# Mutating a minibinder against a DUF4397 domain-containing protein

The target is a DUF4397 domain-containing protein from Sphingobacteriaceae.

Target sequence: MKTNSKFFNYCKLAAVALVAMVGFSACSNDDDNGITGDAYVRIVNAASGSSAQDFYLDSTKVSTKAVAYTESSAYMTTNSGNRLARFKTSGSTTVNSSSNVKLDAGKYYTIYYTGGASANANFVTTDERGKAAAGKAKVRFVHLSSFLADKVNLTIKNGATIVNNLAYKTASAYQEVAASSDFELIATGSNDSSIDLPGLNLASGASYTVYISGDNLLNLKVKAMVDEQ

Starting binder sequence: SESKKAYADLFDKFSKEIYDLALKYKDDMKGMSKDDKWKFIWDKVKDRVKEEVDKAAEYGISFDDLKKDLKIYMLFGPASELIKD

The predicted pose of the binder on its target:
């Protein structure tokens, strides 16, 4: 990956894929092109300086509580399918993000409000299920800080680097680490410059998503969300 | 608070100066490590940073904390694009 000014040359565009499930054609008289059922969605406001947000899928408000910067919801049950995801200023009709997301039945998703241009203001991850082994926590990292312009490495404090070159608007794979591990960010290409992350209190047996947000050093935030415990 | 604003104002001021210096000396720094690039730029600005921190003494601003944050700005933040090789 190379970065240019304004981050224009990312090769990773959100792929919207409609999954055609061949095995379901015999069960439907007229509409047999997909898997139906429940999907599970968590929302996060990762946009520093933003107001609290309500969340909509299509024309339906699905959030029960507005999310302020750094807040997240529980996983909410919704219908699978291609859905129009929109964050709106709470108490207002102002639409702050608008993009289609594909929600597959049985899958878990996090949809982050990142601010910026409406069509690019939703960042979506598919979240893995599964607990960690005893004495371990499972963790993945999501880079949503526009301040951190260069790629970052995630290093266990006084230990090994576990994520290399994490770019803005990307997510790492899940990995197991010792429970209660602490972490630091290290600039790619530097040996001695780091940002210590606050203690995340990663519990034995649980799985987490940790995201980093903020558009200025002074509003940089790191939050751990429980994916499964 | 007035102390948080004073700190933010100095950080913003010197972040901009560091960005401008990194742009000006980009070619001179080619081939240096990121840590040596930081030292090169810091040596050009550190006396003015000290002077402004001293002028703002009523707000209790730590020179070492500001230096650390400015290093983070250069190596992780917007100026980091200028110091890539």

All structures here are computed, and the effects on binding are estimates that have not been tested by experiment.

## Round 1: E81L

E81L is predicted to strengthen binding by a large margin. In the starting binder, E81 on helix 4 places its negative charge near another, that of target D150. Leucine carries no charge and rests against target A149 and D150. The gain probably combines relief from repulsion with a better nonpolar fit against this target loop. The mutant becomes the reference, the design that subsequent mutations are built on and compared with.

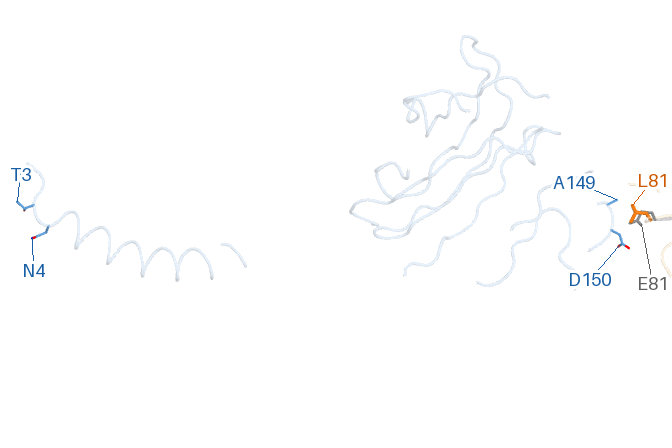
E81L near target A149 and D150, with the old side chain in gray, the new one in orange and target residues in blue. In every panel, a dashed line is a polar contact in that particular model; a bond that most other predictions lack is treated as absent in the text.

## Round 2: G77A

With G77A, the modelled interface deteriorates sharply. G77, in the binder loop between helices 3 and 4, only grazes target F147 and A149. Alanine makes firmer contact with F147, but binder P78 loses that same partner, binder I72 loses target L217, and binder F11 loses target L218.

Glycine allows backbone angles and close approaches that other residues resist, so even one added methyl group may distort the turn or shift the binder's seating. The reference keeps G77.

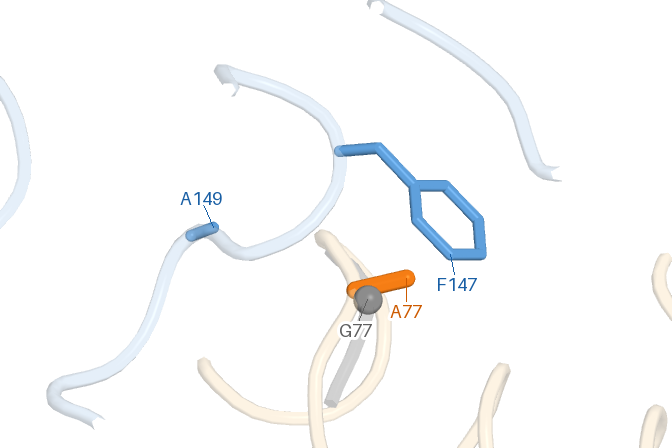
G77A beside target F147 and A149.

## Round 3: D35E + I72N

The pair D35E + I72N ranks better than the reference. On binder helix 2, D35 hydrogen-bonds to target S190 while lying near the similarly charged D192. Glutamate loses the bond in this model and retains the unfavorable charge. On helix 3, I72 contacts target F147, I195 and L217, of which asparagine keeps only L217.

These contacts do not explain the gain, and this comparison cannot separate the two mutations. Both are carried forward.

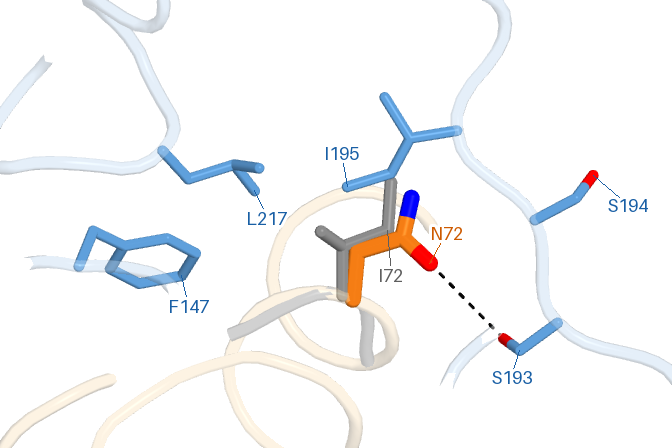
I72N among target F147, S193, S194, I195 and L217.

## Round 4: L75M

L75M outperforms the reference in silico. Position 75, on binder helix 3, lies against target S193 both before and after the mutation. Methionine is unbranched and more flexible than leucine, so it may settle more comfortably on this surface, although no new partner appears to confirm that idea. M75 joins the reference.

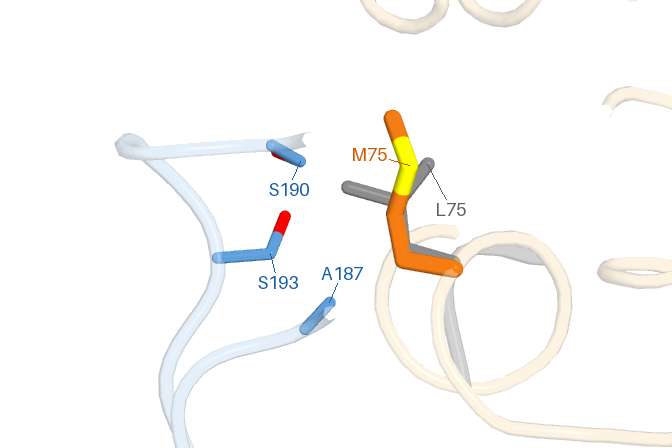
L75M near target A187, S190 and S193.

## Round 5: Y7I + F11I + K34T + S80N

Together, Y7I + F11I + K34T + S80N are predicted to weaken binding greatly. On binder helix 1, Y7 leans on target L218, and F11 covers both L217 and L218. Of the smaller isoleucines, I7 has no lasting contact and I11 retains only L218. On helix 2, K34 hydrogen-bonds to the backbone of target T188 and lies against G189, whereas the shorter threonine merely brushes G189. Position 80, on helix 4, stays marginal with either side chain.

Elsewhere, binder D69 loses target L217, while binder Y73 gains contact with it and hydrogen-bonds to its backbone and to target N216. The loss of aromatic coverage and of lysine's reach could both matter, but neither is isolated here. The reference is unchanged.

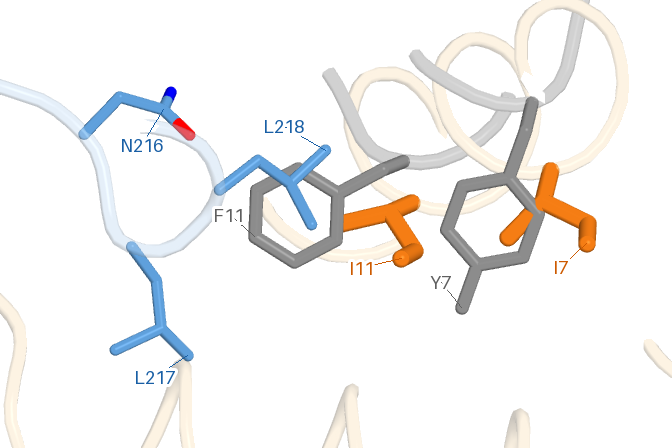
F11I and Y7I facing target N216, L217 and L218.

## Round 6: E35D

E35D leaves predicted binding essentially unchanged. Both acids on binder helix 2 sit near the negative charge of target D192. This time the glutamate is modelled with a hydrogen bond to target S190 and the aspartate without, the reverse of round 3, so that bond looks variable and of little consequence.

The tie also hints that I72N supplied the gain in round 3. E35 stays in the reference.

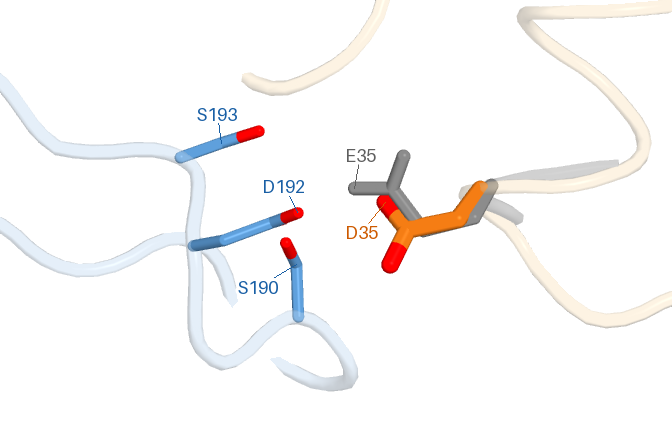
E35D near target S190, D192 and S193.

## Round 7: L81V

L81V ranks worse. Leucine on binder helix 4 reaches target A149 and D150, while valine, one carbon shorter, reaches only A149. Valine is also less favorable in a helix. Since both residues are uncharged, the result suggests that removing the acid was only part of the benefit in round 1, and that size and shape count too. L81 is retained.

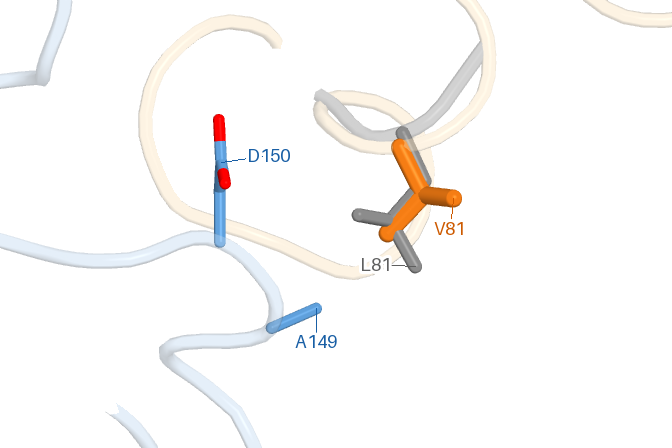
L81V beside target A149 and D150.

## Round 8: F76L

The modelled interface deteriorates severely with F76L. From binder helix 3, F76 fits among target F147, L148, V152, L185, I186, A187, S193, S194 and I195, a largely hydrophobic pocket formed by strands and an adjoining loop. Its backbone also hydrogen-bonds to that of target A149.

Leucine preserves the backbone bond but packs against only A187 and I195. New contacts from binder N72 to target S193 and from binder M75 to target S190 do not compensate. Being hydrophobic is apparently not enough, as the pocket seems to need the volume and flat shape of the ring. The reference keeps F76.

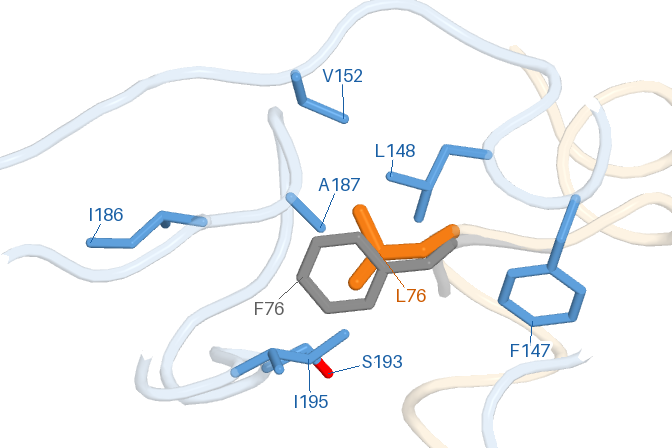
F76L surrounded by target F147, L148, V152, I186, A187, S193 and I195.

## Round 9: D12N + E35D + N72R + M74F

The combination D12N + E35D + N72R + M74F is predicted to strengthen binding. On binder helix 1, N12 keeps the hydrogen bond that D12 makes to target N216 while shedding a negative charge. D35 lacks the bond to target S190 and remains near D192, a swap that was neutral in round 6. Position 74, on helix 3, has no consistent contact with the target as either residue.

In the current reference model, binder N72 hydrogen-bonds to the backbone of target S194 and touches L217. Arginine does both and adds target I195. Its long carbon chain and polar tip plausibly suit a spot where hydrophobic side chains border accessible backbone, though the gain cannot be assigned to it alone. All four mutations enter the reference.

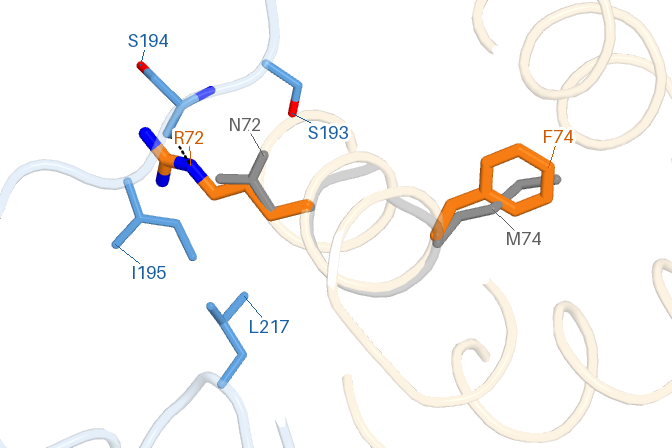
N72R and M74F, shown with target S193, S194, I195 and L217.

## Round 10: F11I

On its own, F11I underperforms in silico. As in round 5, isoleucine on binder helix 1 holds on to target L218 but gives up L217. Binder Y73 again picks up L217 and a hydrogen bond to target N216, while binder N12 loses its own bond to N216.

The phenylalanine ring appears better able to span the neighboring target leucines. F11I therefore probably accounts for some of the loss in round 5, and F11 stays.

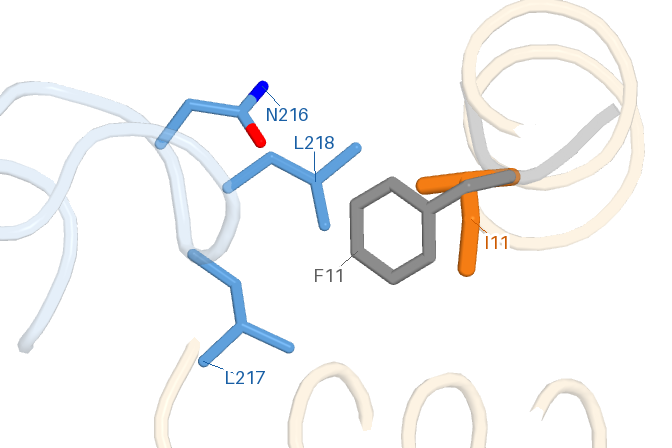
F11I opposite target N216, L217 and L218.

## Round 11: S80E + L81K

S80E + L81K ranks worse than the reference. On binder helix 4, S80 only skims target A149 and D150, and glutamate makes fuller contact with A149. Lysine at 81 might be expected to pair with D150, but it forms no stable contact, and leucine's packing against both residues is lost.

That loss fits the preference for leucine in rounds 1 and 7, although an added acid near D150 could also be responsible. Neither mutation is kept.

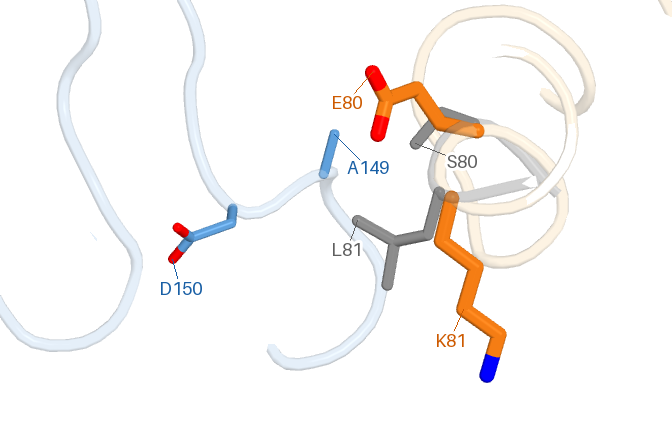
S80E and L81K near target A149 and D150.

## Round 12: A8G + N12F + F76N + K84Q

A8G + N12F + F76N + K84Q underperforms badly in silico. The mutant cannot be placed reliably on the target, so only the old contacts can be read. Binder A8 lightly touches target L218, N12 hydrogen-bonds to target N216, F76 fills the pocket, and K84, in the binder's terminal loop, forms a salt bridge with target D150.

Given round 8, a small polar residue at 76 is the leading suspect. However, phenylalanine cannot replace the side-chain hydrogen bond at 12, glutamine cannot form a salt bridge, and glycine may loosen helix 1. The reference stands.

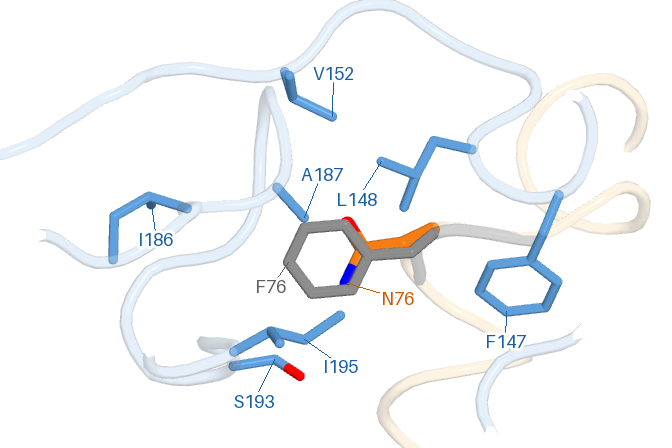
F76N, with the mutant laid onto the reference pose, among target F147, L148, V152, I186, A187, S193 and I195.

## Round 13: F11Y + Y73L + F76L + P78Y

For F11Y + Y73L + F76L + P78Y, predicted binding is much weaker. The mutant's position on the target is again too uncertain to interpret. In the reference, binder Y73 on helix 3 and P78 on helix 4 both lie against target F147, while F76 occupies the pocket and F11 covers the target leucines.

F76L is already costly alone, and replacing both partners of F147 may compound the damage. Nothing separate can be concluded about tyrosine at 11. All four mutations are dropped.

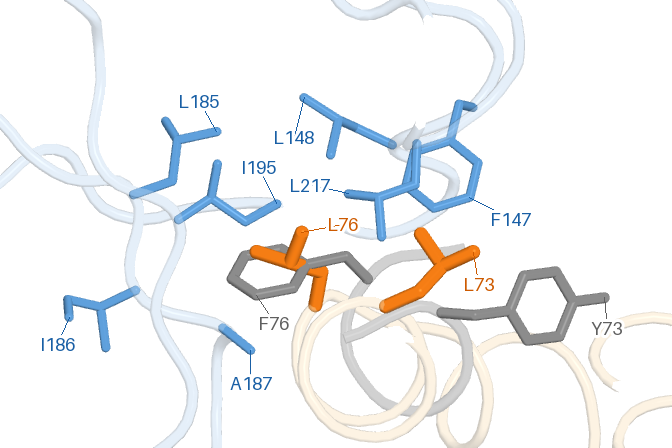
F76L and Y73L, with the mutant laid onto the reference pose, near target F147, L148, L185, I186, A187, I195 and L217.

## Round 14: F76L + P78D

The modelled interface deteriorates with F76L + P78D. Binder L76 keeps the backbone bond to target A149 and contacts L148, A187 and I195, but misses the rest of the pocket. Binder D78 makes only glancing contact with target F147 and A149, where proline offers F147 a nonpolar ring.

The drop is milder than for F76L alone in round 8, but the reference has changed since then, so this does not show that P78D helps. F76 and P78 remain.

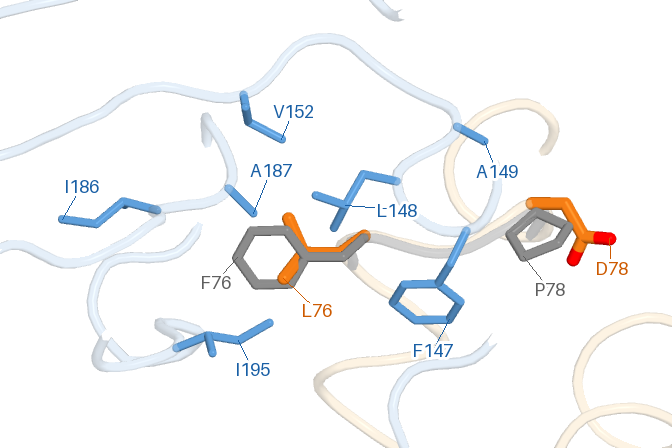
F76L and P78D with target F147, L148, A149, V152, I186, A187 and I195.

## Round 15: A8G + N12Y + Y73D + K84D

A8G + N12Y + Y73D + K84D ranks far worse. On binder helix 1, position 8 stays at the fringe of target L218, while Y12 keeps a hydrogen bond to target N216 and adds packing against N216 and L218. Binder F76 also gains target F147.

Against these gains, binder D73 only brushes F147 and L217, and D84 loses the salt bridge with target D150. Putting acids where an aromatic and an acidic target residue had good partners is a plausible cause, though glycine in the helix may contribute. The reference is kept.

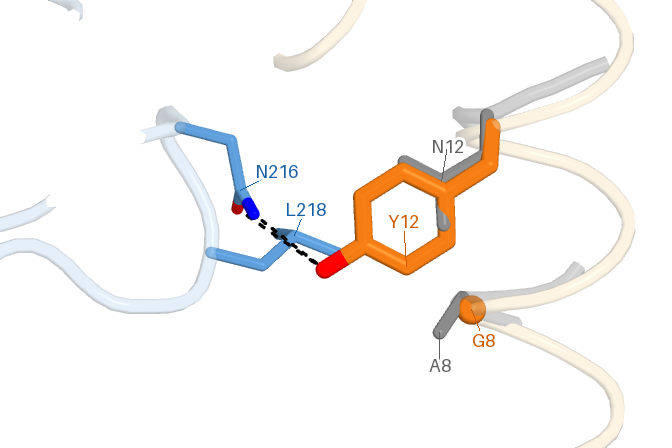
N12Y and A8G near target N216 and L218.

## The final design

The best design is the reference established in round 9. It differs from the start by D12N + I72R + M74F + L75M + E81L, with position 35 back at aspartate. It ranks far better than the starting binder, and its interface is modelled with confidence.

Final binder sequence: SESKKAYADLFNKFSKEIYDLALKYKDDMKGMSKDDKWKFIWDKVKDRVKEEVDKAAEYGISFDDLKKDLKRYFMFGPASLLIKD

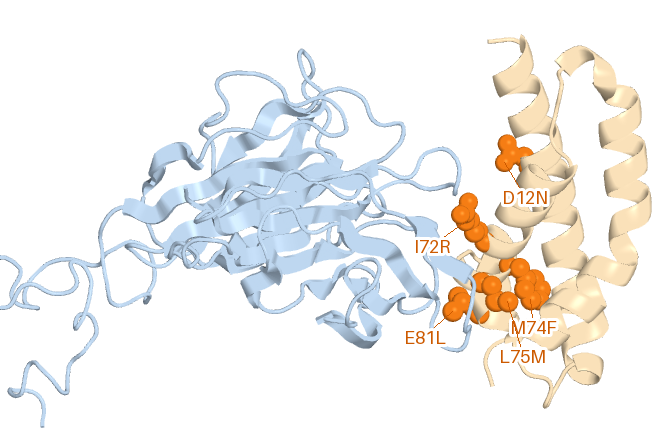
The final complex, with the target in pale blue, the binder in pale orange and the side chains that differ from the start as orange spheres.

## What this target wants from a binder

The predictions favor phenylalanine at binder position 76, filling the pocket around target L148, V152, L185, A187 and I195, followed by glycine at 77. Leucine at 81 is preferred against target A149 and D150, phenylalanine at 11 across target L217 and L218, and methionine over leucine at 75 beside target S193. Each of these preferences rests on a single mutation.

Other supporting positions are tested only in combinations. The favored design uses binder Y73 and P78 against target F147, and Y7 against target L218. Long basic side chains reach polar partners: binder R72 and K34 bond to the backbones of target S194 and T188, and K84 pairs with target D150. Binder N12 hydrogen-bonds to target N216, and the untested binder K71 forms a salt bridge with target D192.

The predictions argue against shrinking the aromatics at binder positions 11 and 76, adding a side chain at 77, or shortening or charging the residue at 81. Binder acids near target D150 also look unfavorable. Aspartate and glutamate fare alike at binder position 35, and whether removing that charge near target D192 would help remains open.